# Designing a minibinder against a Holliday junction resolvase

The target was a Holliday junction resolvase from a Clostridiales bacterium.

Target sequence: MNSKRKGSAGERELCSILKEAGFMEAHRNDQRYVGGMENPDIALNGYHVECKRAERFNAYEAISQAERDANGLNVPIVAHRRNRKPWLIVMKLDDFMKLERNARGKTSPLSPP

Starting minibinder: MSKPPPIKVRVSSERTENGMQITLTLTFPSGNELTIVILSDKPSEELPRKVLAALQAIFKGRVREVRD

Predicted structure:
């Protein structure tokens, strides 16, 4: 089932924010499926980004779903936006702290410059 | 060379049924805003400070905390 086309302008805004944060490769995936698997909405190396627009949002449920979809190698991230509100990024603590350790020791693929 | 304006961050936290949630509200120099929610399965009074310190390390000191 194709997901409904959702705020492509909103996803472009999120990519701009990610680029401002230093993740210059962030872009929207324009294909919903590759090899029979649904593509993440946003391409970001090392991360599996799921965009959710539900009016009601449970962060724990959403991140669990993203984790199942990420196949174990990519860090699961949920991106969520309510009408007229800032973008929300959800991450698990352990994954966030790995970014800090990588920044201290060496640049991760997704660390800002 | 002039320093770029900092990314402003507010930090808050709350207990949840599953542990603790730390919220980082970032305002970029462009005026763009981003909220980062960090989910922990254990509450800790020190965790908001640790998360802020980690954010500052990730952004190489380009982040400045602001308060209400």
């Amino acid at each position: 089932m194709n997901s409904k086309r959702k705020g492509s302008a909103g996803e472009r805004e999120l990519c701009s924010i990610l680029k401002e944060a230093g993740f210059m490769e962030a872009h929207r995936n324009d294909q919903r499926y590759v090899g029979g698997m649904e593509n993440p909405d946003i391409a970001l190396n090392g991360y599996h980004v799921e965009c959710k627009r539900a009016e009601r949002f449970n962060a724990y449920e959403a991140i669990s779903q993203a984790e199942r979809d990420a196949n174990g190698l990519n860090v699961p991230i949920v991106a969520h936006r309510r009408n007229r509100k800032p973008w929300l990024i959800v991450m698990k603590l352990d994954d966030f702290m790995k970014l800090e350790r990588n920044a201290r020791g060496k640049t991760s693929p997704l660390s800002p410059p | 060379m002039s320093k770029p304006p900092p990314i402003k961050v507010r930090v808050s936290s709350e207990r949840t049924e599953n542990g603790m949630q730390i919220t980082l509200t970032l305002t970029f120099p462009s005026g763009n805003e981003l909220t980062i929610v960090i989910l922990s399965d254990k509450p800790s009074e020190e965790l908001p400070r640790k998360v802020l310190a980690a954010l500052q390390a990730i952004f190489k000191g380009r982040v400045r905390e602001v308060r209400d």

All structures and effects on binding here are a model's predictions, presumably reasonable guesses, and none was measured.

## The pairing strand and its neighbours

The first design made two swaps in the binder: F to Q at position 28 and I to R at position 38. F28, on the second strand, had rested against target I17, E20 and A21. I38, on the third strand, which paired with a target strand, had touched target L93 and F96. Predicted affinity fell sharply, and no reliable complex emerged. Both swaps put polar groups against largely nonpolar surface, so either could have been responsible. The starting sequence remained the working design, the base for further swaps.

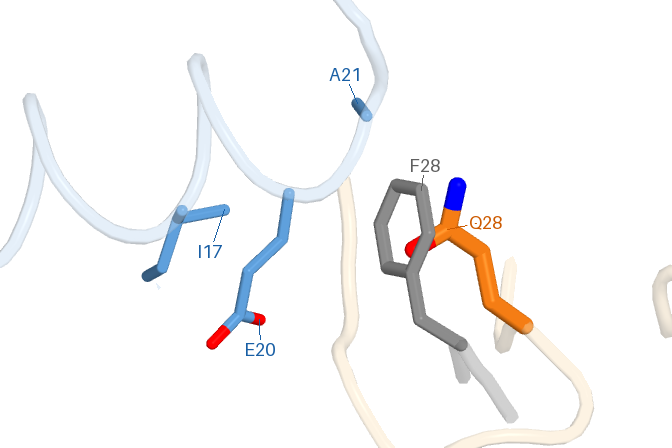
F to Q at position 28 near target I17, E20 and A21, with the old side chain gray, the new one orange and target residues blue. Only one of the repeated predictions is pictured each time, with dashes for its possible hydrogen bonds; the text goes by what most predictions agree on, which may be fewer bonds.

The next design changed I to L at position 36 and I to A at position 38. I36 had only grazed target I89, while I38 lay on target L93 and F96. The pair was predicted to be very harmful, again leaving the binding mode uncertain. Alanine may have been too small to cover that hydrophobic patch, though its effect could not be separated from the leucine's.

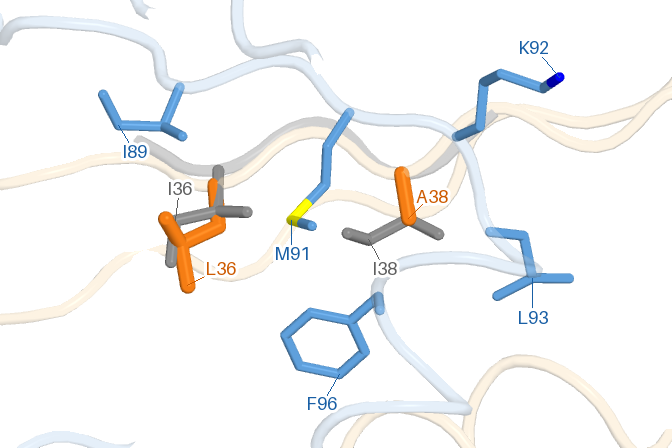
I to A at position 38 and I to L at position 36, with target I89, M91, L93 and F96.

Design 3 combined N to F at position 32 with A to I at position 54. N32 had touched target I17 and hydrogen-bonded to target E20; A54, in the binder's helix, sat against target F96, M97 and E100. Predicted affinity fell a long way. F32 kept I17 but could not make the hydrogen bond. I54 kept alanine's partners, yet binder I58 lost target E100 and binder L39 lost target I63, perhaps because the added bulk shifted the binder.

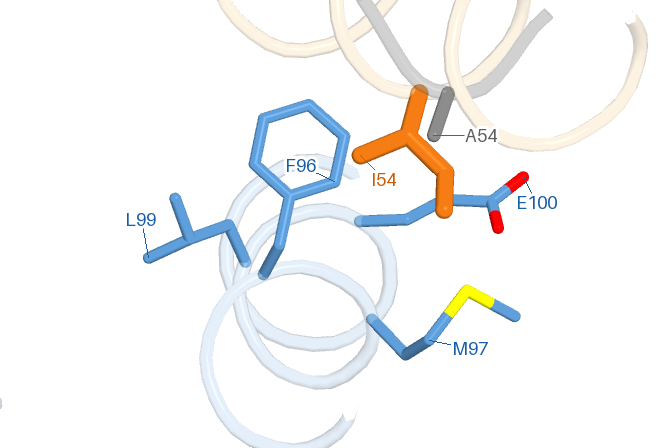
A to I at position 54, beside target F96, M97, L99 and E100.

Design 4 changed T to V at position 16, S to Q at position 40 and A to S at position 57. T16 had hydrogen-bonded to target Y60, S40 had touched target L93, and A57 had only brushed target E100, A103 and R104. Together they were predicted to be strongly harmful. V16 now packed against Y60, which binder N18 no longer touched; Q40 added a backbone hydrogen bond to Y60, and S57 met E100. These contacts did not explain so large a loss.

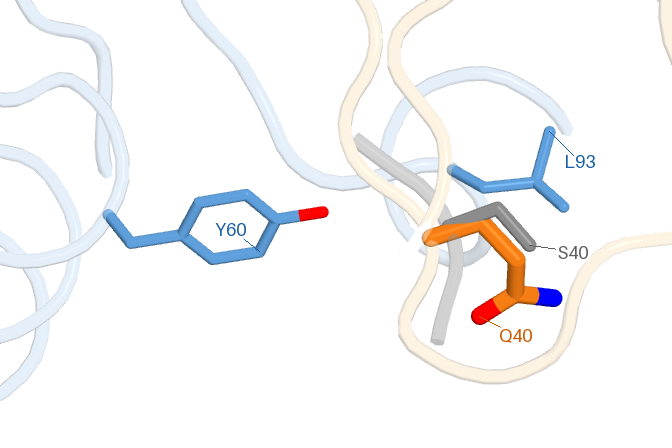
S to Q at position 40, with target Y60 and L93.

Design 5 took N to V at position 18, N to K at position 32 and L to F at position 47. N18 had leaned on target Y60, N32 on target I17 and E20, and L47 on target L93. Predicted affinity held about steady, and the working design stayed. V18 and F47 kept their predecessors' partners, while K32 retained I17 and hydrogen-bonded to target S16 in place of E20. The bond to E20 therefore seemed replaceable, at least by another polar contact.

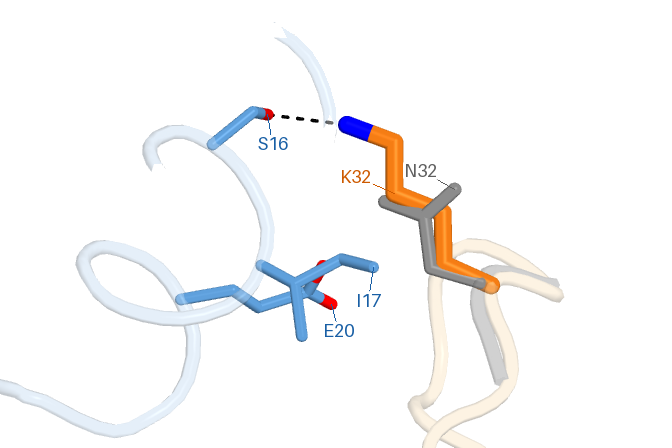
N to K at position 32, near target S16, I17 and E20.

## The helix and the strand beside it

Design 6 swapped L to V at position 39, A to S at position 54 and I to V at position 58. L39 had reached target A59, Y60, I63 and V90; A54 touched target F96, M97 and E100; and I58 covered target F96, L99 and E100. A steep fall in predicted affinity followed. V39 kept its backbone pairing and Y60 and met target K92, but lost its other packing partners. S54 held only F96, which V58 lost. Thinner hydrophobic packing was the likely cost.

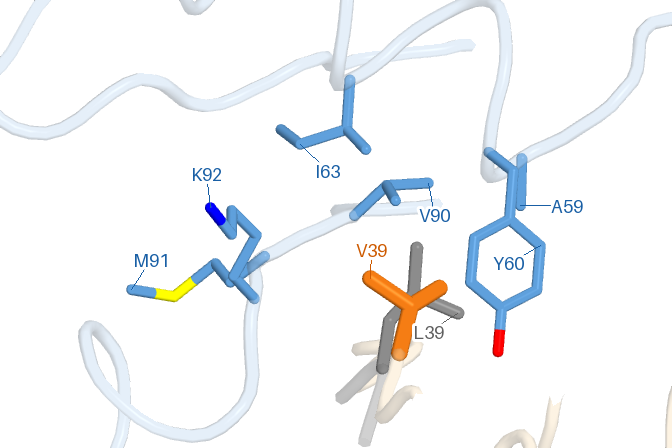
L to V at position 39, among target A59, Y60, I63, V90, M91 and K92.

Two helix swaps came next, L to Y at position 47 and A to P at position 54. L47 had lain on target L93, and A54 on target F96, M97 and E100. They were predicted to be harmless, though no gain, and were not kept. Both new residues retained the old partners, while binder I58 shifted from target F96 and E100 toward F23. Proline often disrupts helices, but its compact nonpolar ring may have suited this spot.

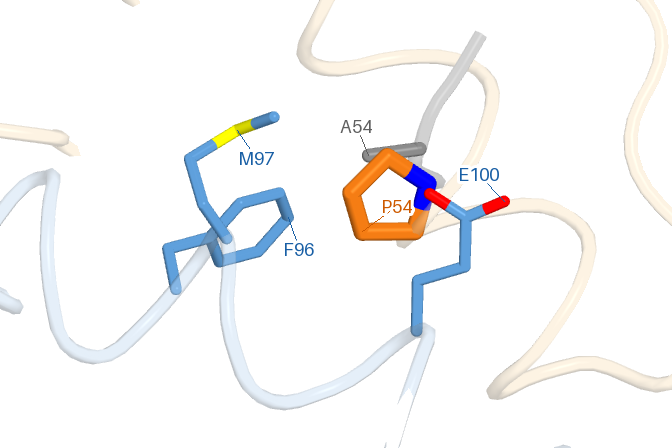
A to P at position 54, against target F96, M97 and E100.

## The loop near target Y60 and the strand's inner face

Design 8 changed T to E at position 16, N to F at position 18 and L to I at position 34. The first two had contacted target Y60 from a loop, and L34 had nestled among target I17, W87 and I89. Predicted affinity fell. Neither loop residue kept a stable contact, I34 touched only I17, and binder V37 lost target L88. Branching close to the backbone may have limited isoleucine's reach, although the loop swaps could also have contributed.

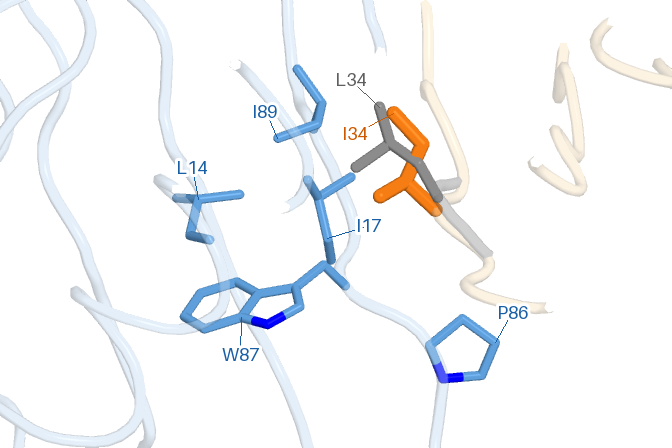
L to I at position 34, with target L14, I17, P86, W87 and I89.

Design 9 paired F to H at position 28 with L to V at position 34. F28 had covered target I17, E20 and A21, and L34 target I17, W87 and I89. This was predicted to be severely harmful, with no dependable placement of the binder. A more polar ring and a shorter chain plausibly weakened the same hydrophobic cluster around I17.

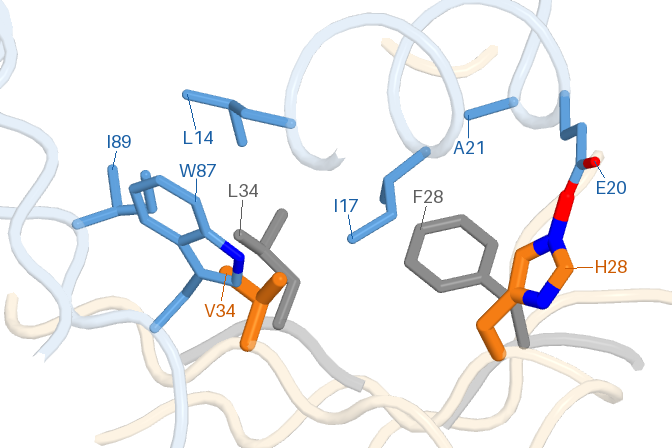
L to V at position 34 and F to H at position 28, near target I17, E20, A21, W87 and I89.

Design 10 swapped I to F at position 36, which had scarcely reached target I89, and I to M at position 38, which had touched target L93 and F96. Predicted affinity went down. F36 packed against target I89 and M91, and M38 added M91 to the old partners. However, binder T16 lost its hydrogen bond to target Y60, and binder L39 lost target I63. Enlarging both residues together may have pushed the strand's far end out of place.

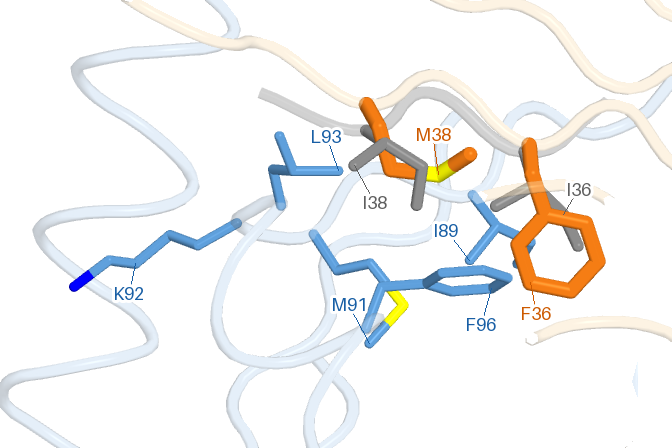
I to M at position 38 and I to F at position 36, with target I89, M91, L93 and F96.

Design 11 changed T to D at position 23, which had no lasting contact with the target, and I to V at position 38, the neighbour of target L93 and F96. Predicted affinity rose, and this became the working design. D23 stayed clear of the target, and V38 kept both partners. Binder I36 now reached F96, while binder T16 packed on target Y60 and binder M20 made a backbone hydrogen bond to it. Valine may have let the strand settle closer while still covering the patch, but an indirect effect of D23 could not be excluded.

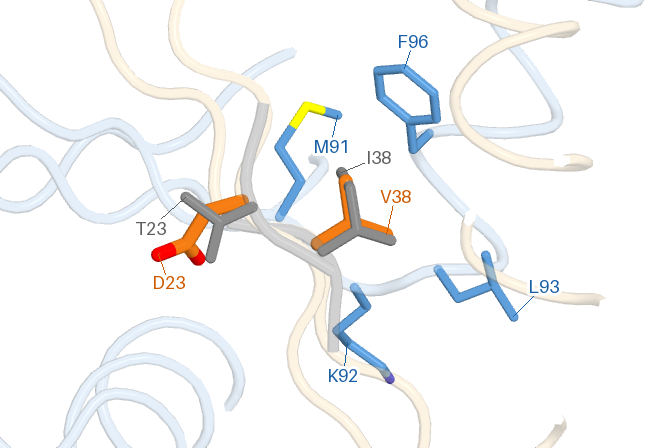
I to V at position 38 and T to D at position 23, with target M91, K92, L93 and F96.

## Both faces of the pairing strand

Design 12 carried V to Y at position 37 and A to N at position 54. V37 had touched target L88 and V90 and paired with the backbone of target I89 and M91; A54 had faced target F96, M97 and E100. The combination was predicted to be highly harmful. Y37 preserved valine's contacts. N54 hydrogen-bonded to the backbone of F96 but lost E100, and binder I36 lost F96. Asparagine may have been too large or polar here, though tyrosine's bulk was also a suspect.

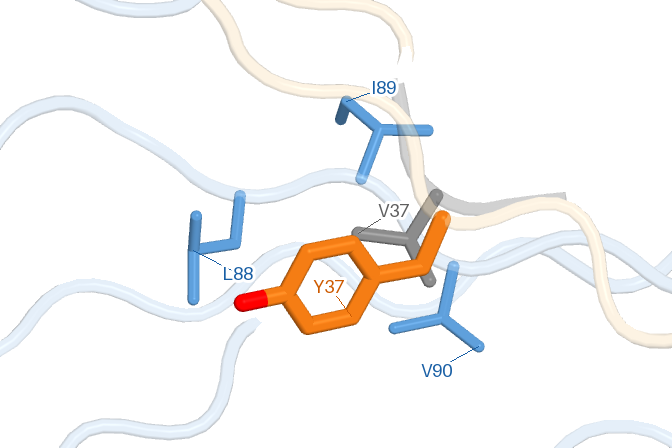
V to Y at position 37, beside target L88, I89 and V90.

In design 13 the swaps were N to E at position 18, next to target Y60, and L to M at position 34, next to target I17, W87 and I89. Predicted affinity was essentially unchanged, so neither was carried forward. E18 still touched Y60, and M34 kept I17 and I89 while losing W87. Methionine, like leucine, is nonpolar and unbranched near the backbone, which probably let it reach I89.

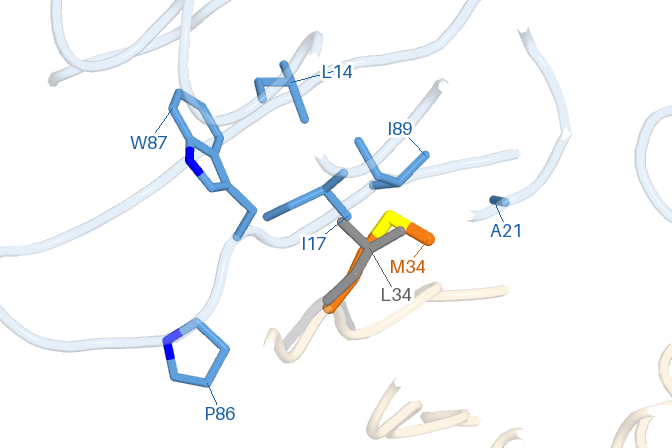
N18's companion swap, L to M at position 34, with target I17, A21, W87 and I89.

Design 14 changed L to I at position 39, A to V at position 57 and F to H at position 59. L39 had touched target A59, Y60, I63 and V90, A57 had come to rest on target E100, and F59 lay against target A21. The set was predicted to be helpful and entered the working design. I39 kept Y60, I63 and the backbone pairing, V57 extended to target R104, and H59 added a hydrogen bond to the backbone of A21. Any of these might have helped. Binder T16 and M20 lost their contacts with Y60, suggesting that those were dispensable.

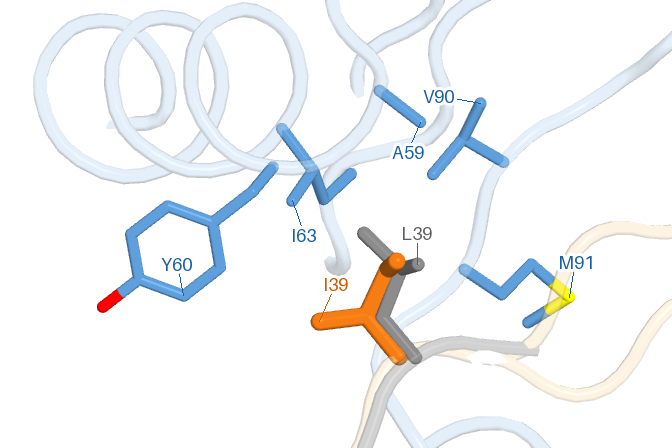
L to I at position 39, among target A59, Y60, I63, V90 and M91.

Design 15 made three strand swaps: T to V at position 35, I to Y at position 36 and I to Y at position 39. T35 had touched target L88, I36 target I89 and F96, and I39 target Y60 and I63. There was a fall in predicted affinity. V35 added target P86 and Y36 added target M91, but Y39 lost I63 and binder L34 lost L88. The backbone pairing survived, so a poor side-chain fit, perhaps of the rigid ring at 39, was a plausible cause.

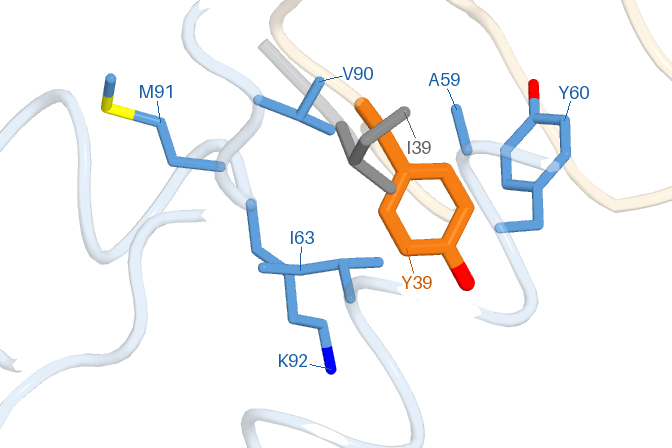
I to Y at position 39, with target A59, Y60, I63, V90, M91 and K92.

Design 16 swapped T to I at position 35 and I to W at position 36. T35 had lain on target L88 while pairing with the backbone of target W87 and I89, and I36 had touched target I89 and F96. Predicted affinity rose, and both swaps joined the working design. I35 kept the pairing and added target P86. W36 spread across target A21, F23, I89, M91, F96 and L99. Its broad ring probably filled a hydrophobic pocket that isoleucine had left largely empty, although the two swaps were not tested separately.

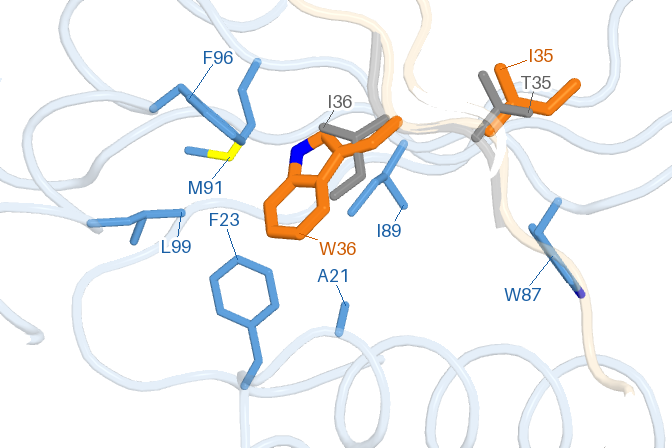
I to W at position 36 and T to I at position 35, with target A21, F23, W87, I89, M91, F96 and L99.

Design 17 changed I to V at position 35, which lay on target P86 and L88, and W to Y at position 36, which occupied the pocket between target A21 and F96. The pair was predicted to be harmful. V35 kept isoleucine's contacts, whereas Y36 no longer reached target A21, F23 or L99. Binder L34 also lost L88, and binder I39 lost target I63. This pointed to the size of the tryptophan ring as the likelier factor.

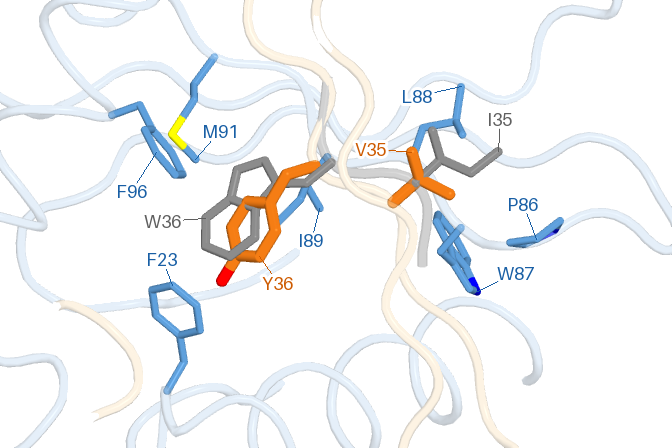
W to Y at position 36 and I to V at position 35, with target F23, P86, L88, I89, M91 and F96.

Design 18 took L to K at position 34 and L to V at position 47. L34 had been surrounded by target I17, W87, L88 and I89, and L47 had touched target L93. Predicted affinity fell drastically, and the binder found no convincing position. Burying a charge in a hydrophobic cluster is costly, which made lysine the main suspect, but valine may also have been too short to cover L93.

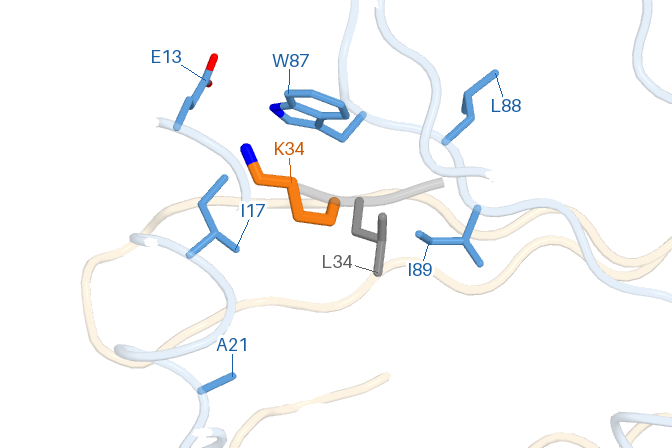
L to K at position 34, near target E13, I17, A21, W87, L88 and I89.

Design 19 changed E to G at position 33, V to A at position 38 and S to N at position 40. E33 had touched target P86, V38 target L93 and F96, and S40 target L93. These swaps were predicted to be very harmful. G33 lost P86 and merely skimmed target I17, A38 lost F96, and binder W36 lost target L99. N40 gained a backbone hydrogen bond to target Y60, to no overall benefit. A more flexible strand and underfilled packing were plausible causes.

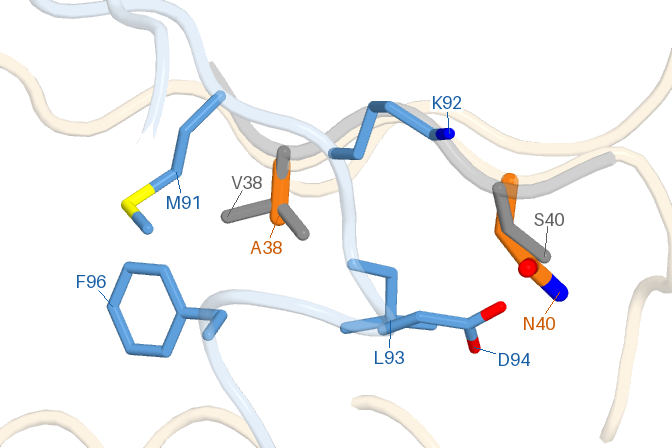
V to A at position 38 and S to N at position 40, with target M91, K92, L93, D94 and F96.

## What the target favored

Design 16 was the best overall, with a confidently modelled interface and predicted affinity far above that of the start. It carried D23, I35, W36, V38, I39, V57 and H59.

Final sequence: MSKPPPIKVRVSSERTENGMQIDLTLTFPSGNELIWVVISDKPSEELPRKVLAALQVIHKGRVREVRD

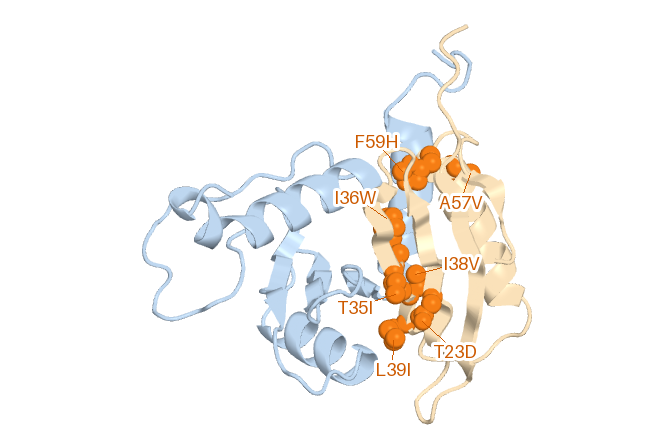
The final complex, with the target pale blue, the binder pale orange and the side chains that differ from the start as orange spheres.

The predictions favored a binder strand whose positions 35, 37 and 39 paired with the backbone of target W87 to L93. Along that face, they favored isoleucine at 35, valine at 37 and an aliphatic residue at 39 long enough to reach target I63. On the other face, they favored leucine or methionine at 34, tryptophan at 36 in the pocket lined by target F23, M91, F96 and L99, and valine at 38 against target L93 and F96.

Around the strand, the favored designs kept binder F28 against the target helix bearing E20 and A21, and a hydrogen-bonding side chain at 32. In the binder's helix, they had leucine or an aromatic ring at 47, a compact nonpolar residue at 54 and isoleucine at 58 over target F96 and L99, with V57 and H59 at the rim. Position 18 tolerated valine or glutamate.

Since swaps always came in groups, the cautions are inferences. The predictions argued against polar replacements at 28, charge or branching near the backbone at 34, alanine, arginine or methionine at 38, valine or tyrosine at 39, larger amides at 40, and bulky or polar residues at 54. New hydrogen bonds did not rescue designs that gave up hydrophobic packing.